Helical minibinder designs against a bacterial hemerythrin-like protein

A proline at the start of a helix, just past a glycine-rich loop, was the landmark of this site on a bacterial hemerythrin-like domain-containing protein. Nonpolar side chains lay around it, with a lysine and a glutamate toward the edges. Every structure and binding outcome described here came from computational prediction, not measurement.

Target sequence: MTNITAVLTADHRYQDRLFAAATQAAEQGDWSACHAQFDAFLRALKQHMKIEEEVLFPAFEQASGISGGPTWVMRQEHQQMLAALDRIAAAIAAANTEDFRALAQSFAGLMAAHSTKEEHVLYPLCDEVLPGLNGEKLQEMASQPSAAAPGASRRS

Starting binder, 67 residues: MKNKKKKKMKKRILKRLKERIKMLREENAEDSGDPDDVDEIFEDFEASIEYWLAKQDRKERRSRRAQ

Predicted starting complex, target first:
Amino acid sequence: MTNITAVLTADHRYQDRLFAAATQAAEQGDWSACHAQFDAFLRALKQHMKIEEEVLFPAFEQASGISGGPTWVMRQEHQQMLAALDRIAAAIAAANTEDFRALAQSFAGLMAAHSTKEEHVLYPLCDEVLPGLNGEKLQEMASQPSAAAPGASRRS
Amino acid sequence: MKNKKKKKMKKRILKRLKERIKMLREENAEDSGDPDDVDEIFEDFEASIEYWLAKQDRKERRSRRAQ
């Protein structure tokens, strides 16, 4: 069994690979592959956010007595990220290379800063206050019925 | 007692939160070049957390005075 930090950080790295694959496909003009990889990324990210907002953040708030601080900031950033991803989806549908490149670069920065704050601040605190909630329990929640898309499956 | 144990846990975790934010800031200061990028995002994160921490300190002081 592994801790919360290890499992969710690995989720972030998986999401990074999917987004990078979508970006690479767009740079090659392969919008069909870009759309497929972006869709897989979006599904993986939304499931990850659902686990955090429905299971992890509430458990942390209850166990620590801390609410409205770090978990509130992460929820706000999730909304910002989803709004940015809507714009990227439109650029993909339009096969608009210039828009996609600018939007993807901006989103990559947003995602990296968000992930860094979770990985170095919030997840370690979760490990400290939630020894009974491990990464495998969180992944069991993630294996729910929206069947894994190609590239959205378990870690290698 | 159960309240005392939980209050100690919260205080410990708040200290850990501050320590980790400070460490993250120091790492960014070594790499900082463009304040429009990473530094702005971390400033918002830190400002929100400091505002929340001050709010928690005010609640704690009011609770002690009611004792």

The binder's first helix set Ile13 and Leu17 against a greasy patch formed by the target's Phe60, Ile66, Pro70, Leu125 and Val129. Its second helix ran from the target's Ala113 and Lys117 toward the loop spanning Gly65 to Gly69. Each design carried two binder swaps and was compared with the current lead, initially the starting sequence.

The first design combined L17I and F42E. Binder Leu17 had rested on the target's Pro70 and Leu125, and Phe42 on its Thr116 and Lys117. The result was a poorer predicted binder. Ile17 kept both partners, but Glu42 made no lasting contact, suggesting that an opposite charge near the lysine did not replace a ring lying along its carbon chain.

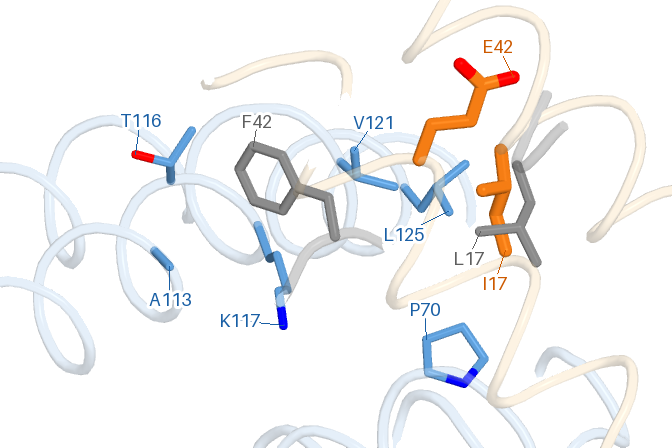
L17I and F42E near target Pro70, Leu125, Thr116 and Lys117, with old side chains gray, new ones orange and target residues blue. These views use one predicted model apiece and draw its polar contacts as dashes; the text follows the consensus of the predictions, so the two can differ.

S48Y and I49N changed a serine that grazed the target's Trp72 and Val73 and an isoleucine lying against its Gly69 and Pro70. The pair was predicted to be deleterious. No reliable binding arrangement emerged; tyrosine may have been too bulky, or asparagine too polar for a surface that favored nonpolar contact.

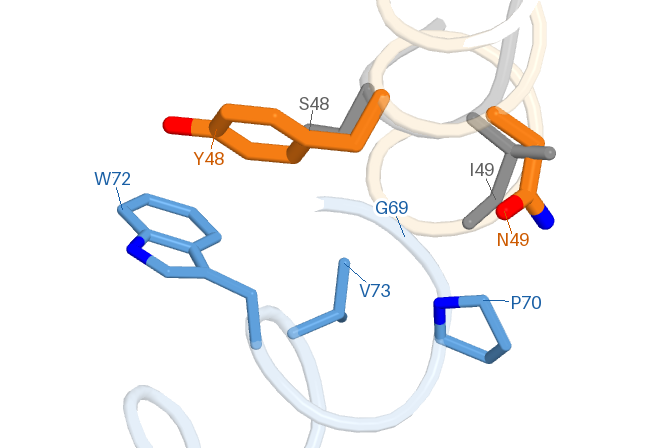
S48Y and I49N beside target Gly69, Pro70, Trp72 and Val73.

Next came K10E and F42Y, where binder Lys10 had leaned on target Gly65 and Phe42 on target Thr116 and Lys117. This was a poorer predicted binder, and its placement was uncertain. The charge reversal and the ring's added hydroxyl were both possible causes.

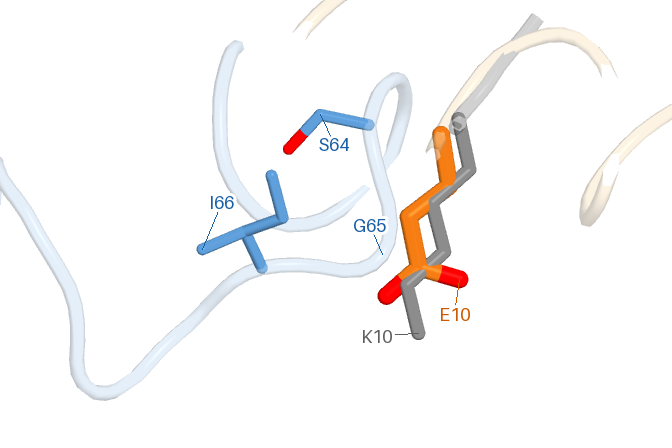
K10E beside target Ser64, Gly65 and Ile66.

F42Y was also paired with R12Q, which replaced a binder arginine salt-bridged to target Glu128. The combination was predicted to be strongly deleterious, and the complex could not be modelled with confidence. Neutral glutamine cannot form a salt bridge, a loss that may have compounded any cost of the tyrosine.

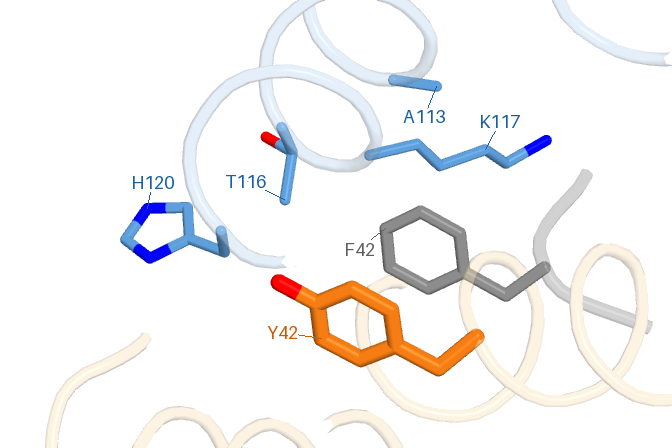
F42Y near target Ala113, Thr116, Lys117 and His120.

R20I and F45Q altered both helices. Binder Arg20 had hydrogen-bonded to the backbone of target His120 while lying across Val121 and Pro124, and binder Phe45 had covered target Val73, Met74, Lys117 and Val121. A much poorer predicted binder resulted, with no dependable pose. Isoleucine's side chain cannot donate a hydrogen bond, and glutamine probably suited the greasy patch badly.

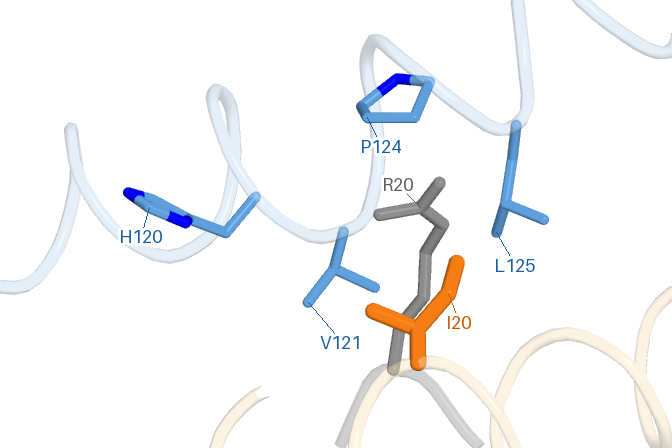
R20I beside target His120, Val121, Pro124 and Leu125.

In the design with I13A and R16N, the outgoing isoleucine had nestled among target Phe60, Ile66, Leu125 and Val129, and the arginine had formed a salt bridge with target Glu128. These swaps were predicted to be strongly deleterious. The binder's position was unresolved, plausibly because alanine left the hydrophobic patch unfilled as a charge pair also disappeared.

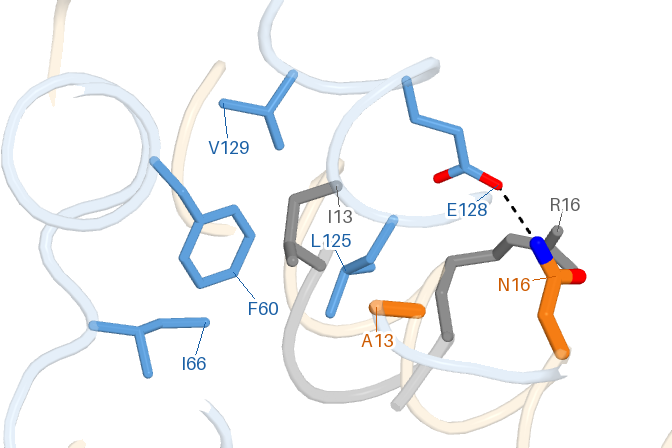
I13A and R16N among target Phe60, Ile66, Leu125, Glu128 and Val129.

R16Y replaced the same partner of target Glu128, while I41R replaced an isoleucine resting on target Ala113. This design was a much poorer predicted binder and could not be placed reliably. Besides the loss of a positive charge at 16, the new arginine may have been repelled by target Lys117.

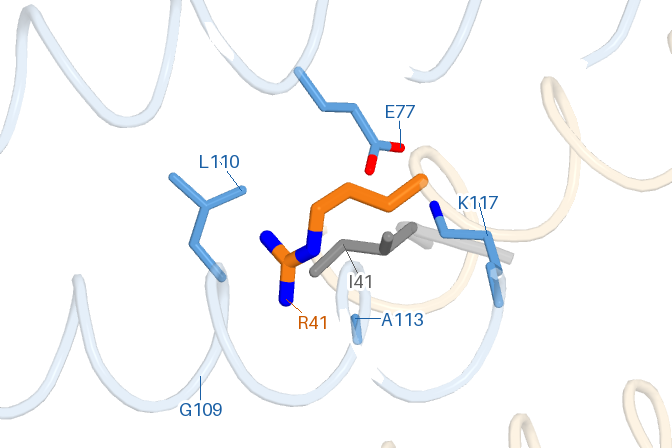
I41R near target Glu77, Ala113 and Lys117.

R16N returned alongside S48P, changing the binder's link to target Glu128 and its light touch on target Trp72 and Val73. The pair was predicted to be deleterious. Asn16 hydrogen-bonded to Glu128 and met target Leu125, while Pro48 only brushed target Gly68 and Gly69. Binder Ile41 and Phe42 picked up target Lys117 and Val121, respectively, but binder Trp52 lost Gly68. The hydrogen bond may have been a weak substitute for the salt bridge, and proline tends to distort a helix.

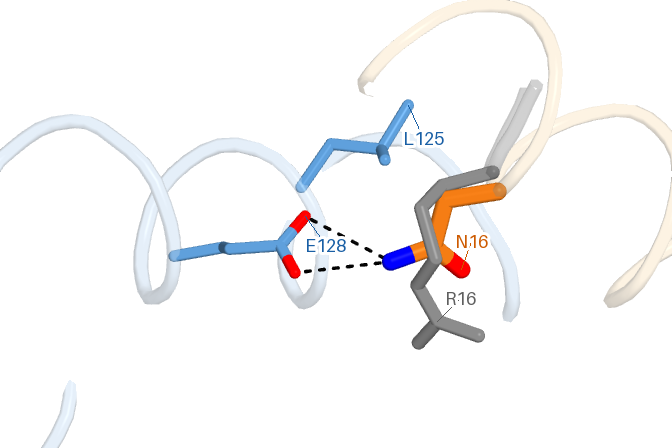
R16N beside target Leu125 and Glu128.

R16F with I41R again changed the residues facing target Glu128 and Ala113. It made a poorer predicted binder, though by less than the tyrosine version. With neither complex confidently modelled, there were no contacts to explain the difference; both gave up a salt bridge and put a charge on a nonpolar contact.

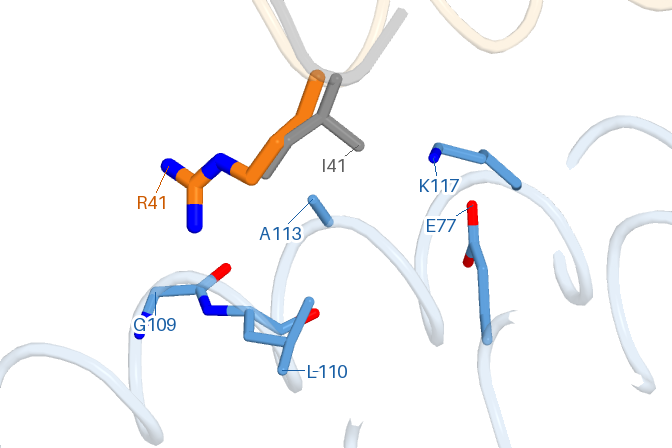
I41R with target Glu77, Gly109, Leu110, Ala113 and Lys117.

L17R and I41V exchanged the leucine on target Pro70 and Leu125 and the isoleucine on target Ala113. Together they were predicted to be deleterious, and no trustworthy pose was found. Burying arginine's charge was a likely cost, and the shorter valine may have reached the target less well.

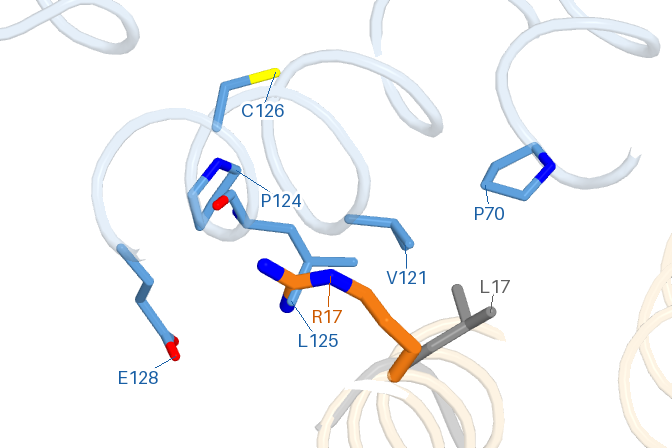
L17R, laid onto the earlier design's pose, near target Pro70, Val121, Pro124 and Leu125.

V38I and I49L involved a valine with no regular target contact and the isoleucine on target Gly69 and Pro70. This design was a much better predicted binder and became the current lead, carrying both swaps forward. Ile38 still made no steady contact, and Leu49 lay on Gly69 alone. Binder Ile41, Phe42 and Asp44 gained target Lys117, Val121 and Val73, respectively, while binder Lys10 left Gly65. Leucine favors helices more than isoleucine does and may have let the second helix settle, but the contacts did not clearly account for so large a gain.

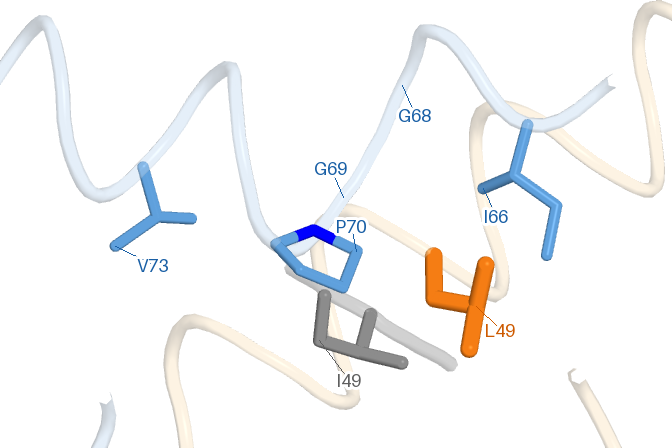
I49L beside target Ile66, Gly68, Gly69, Pro70 and Val73.

On this new background, K6R changed a lysine skimming target Gln62, Ser64 and Gly65, and F42A a ring covering target Thr116, Lys117 and Val121. The swaps were predicted to be strongly deleterious. Arg6 only brushed Gln62, Ala42 had no steady partner, and binder Ile41 lost its backbone hydrogen bond to Lys117. Removing the ring seemed the likelier cause, in keeping with the other designs that replaced it.

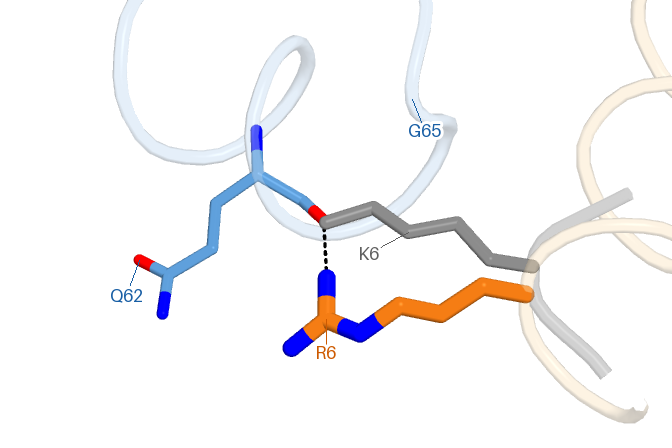
K6R beside target Gln62 and Gly65.

I41K and D44T were tried together. Binder Ile41 had lain against target Thr116 and Lys117, while binder Asp44 had touched target Val73 and salt-bridged to Lys117, despite sitting near the like-charged Glu77. The outcome was a much poorer predicted binder. Lys41 merely grazed target Ala113 and Thr44 made no lasting contact, so the likely problem was losing both nonpolar and charged holds on Lys117.

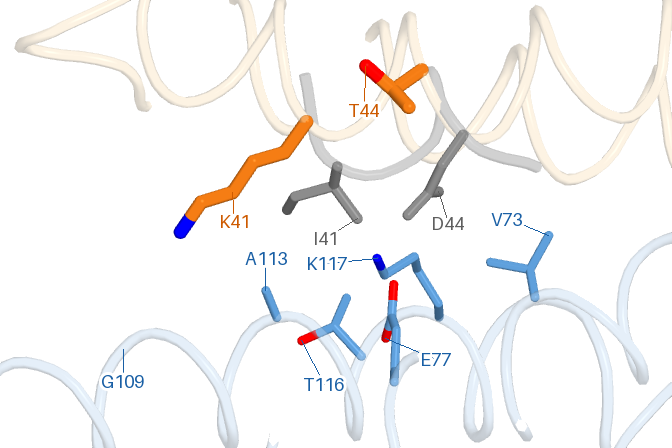
I41K and D44T near target Val73, Glu77, Ala113, Thr116 and Lys117.

I13A and I41A shortened two isoleucines, one against target Phe60, Ser64, Ile66, Leu125 and Val129, the other against target Thr116 and Lys117. This was predicted to be strongly deleterious. Ala13 scarcely reached Ser64 and Ile66, Ala41 kept only Lys117, and binder Arg12 lost its salt bridge to target Glu128. Methyl groups were apparently too small to seat the helices.

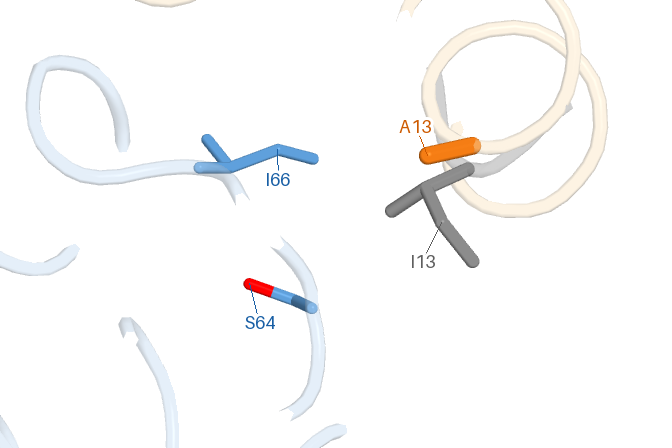
I13A near target Ser64 and Ile66, with the old binder laid onto the new pose.

D44S and F45R replaced the aspartate paired with target Lys117 and the ring spanning target Pro70, Val73, Met74, Lys117 and Val121. They gave a much poorer predicted binder. Ser44 had no steady contact; Arg45 touched Val73 and formed a salt bridge with target Glu77, but sat close to the positive Lys117. The new charge pair probably could not repay that repulsion and the lost packing.

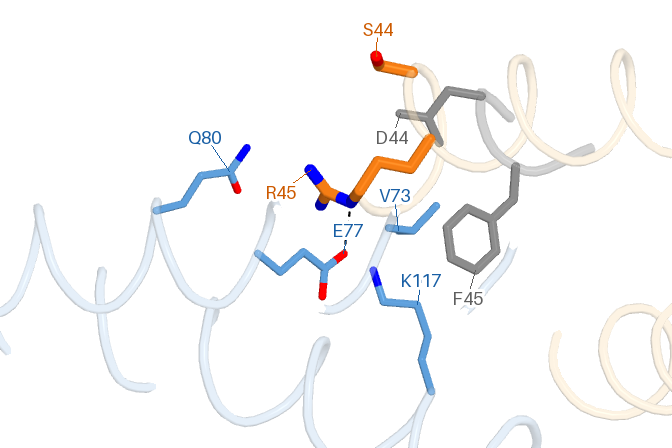
F45R and D44S near target Val73, Glu77, Gln80 and Lys117, with the old binder laid onto the new pose.

K10T and P35S changed a lysine then resting on target Ile66 and a proline without steady target contact. The pair was predicted to be roughly neutral and was not kept. Thr10 hydrogen-bonded to the backbone of target Ser64, perhaps trading one modest contact for another, while Ser35 stayed off the interface.

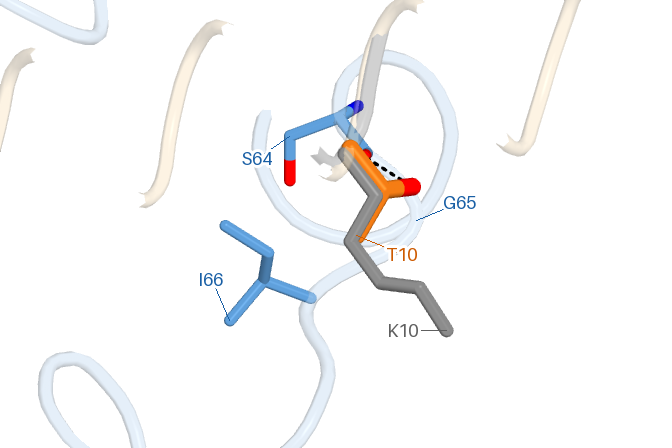
K10T beside target Ser64, Gly65 and Ile66.

D37E altered an aspartate with no regular partner on the target, and F45L the ring over target Pro70, Val73, Met74, Lys117 and Val121. The design was a better predicted binder, and with both swaps it became the current lead. Glu37 made no steady contact, and Leu45 kept only Pro70 and Lys117. Binder Phe42 lost target Thr116, and binder Asp44 drew away from target Val73 and Glu77. Unlike glutamine or arginine, leucine preserved a nonpolar side chain here. Less repulsion from Glu77, or glutamate's greater liking for helices, may also have helped.

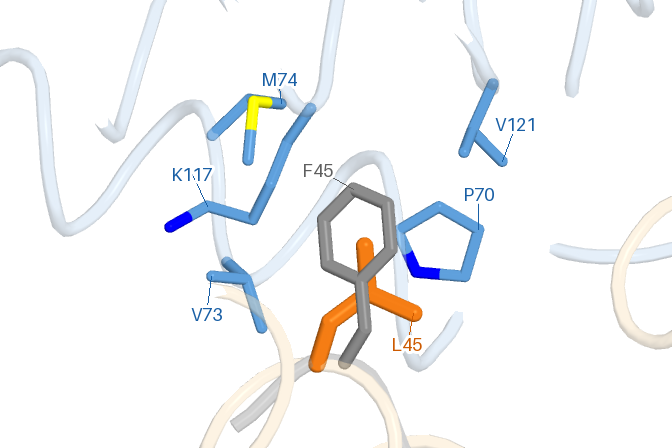
F45L among target Pro70, Val73, Met74, Lys117 and Val121.

I13A was then combined with D44E. The isoleucine still occupied the patch around target Phe60, Ile66 and Leu125, whereas the aspartate now only skimmed target Val73. The swaps were predicted to be strongly deleterious, leaving the pose uncertain. Since every design with Ala13 fared much worse whatever its other swap, the unfilled patch was the leading suspect.

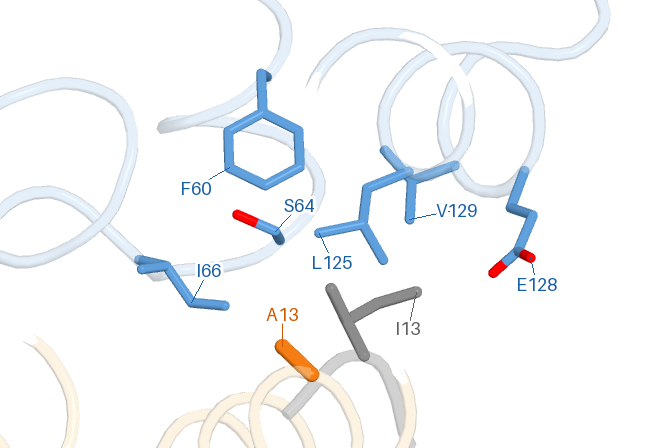
I13A among target Phe60, Ser64, Ile66, Leu125 and Val129.

I41A and D57Q changed an isoleucine touching target Ala113 and Lys117, with a backbone hydrogen bond to the latter, and an aspartate off the interface. This was a much poorer predicted binder. Ala41 still touched Lys117 but lost Ala113 and the hydrogen bond, and Gln57 made no steady contact. Binder Leu45 gained target Val73 and Val121, while binder Ile13 lost target Leu125, suggesting that trimming position 41 shifted the whole binder.

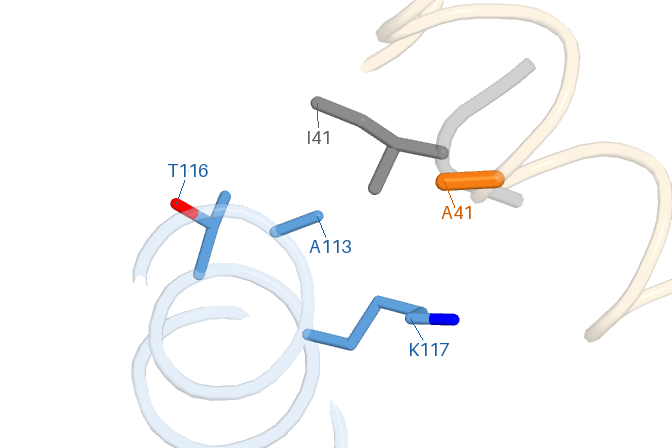
I41A beside target Ala113, Thr116 and Lys117.

The best design overall carried D37E, V38I, F45L and I49L, all in the second helix. It was a much better predicted binder than the start, with a confidently modelled interface.

Final sequence: MKNKKKKKMKKRILKRLKERIKMLREENAEDSGDPDEIDEIFEDLEASLEYWLAKQDRKERRSRRAQ

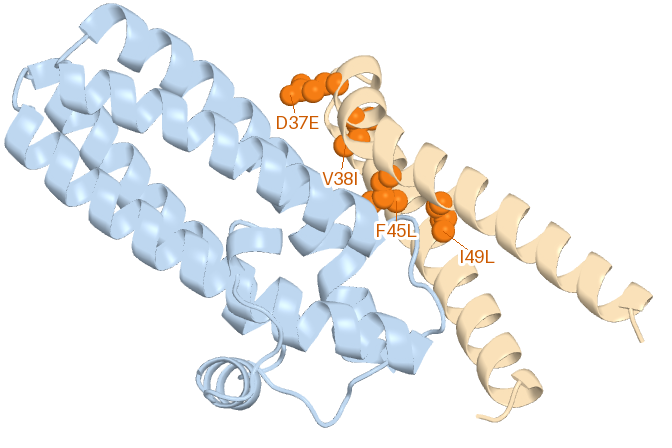
The final complex, with the target pale blue, the binder pale orange and side chains that differ from the start as orange spheres.

Because swaps always came in pairs, the preferences at single positions were inferences. On the binder's first helix, the predictions favored a sizeable nonpolar residue at 13, where isoleucine covered target Phe60, Ile66, Leu125 and Val129, and leucine at 17, against target Pro70, Val121 and Leu125. They favored arginines at 12 and 16 to pair with target Glu128, and at 20 to reach the backbone of target His120. Position 10 appeared to tolerate threonine.

On the second helix, the predictions favored Ile41 and Phe42 around target Ala113, Lys117 and Val121, with leucines at 45 and 49 beside target Pro70 and Gly69. Binder Ser48 hydrogen-bonded to the Gly69 backbone and Trp52 lay along the target's loop, though the tryptophan was never varied. Binder Asp44 was best left in place. The predictions argued against alanine at 13, 41 or 42, against losing the arginines, against tyrosine at 42 or 48 and proline at 48, and against polar or charged side chains at the nonpolar contacts, especially positive ones near target Lys117.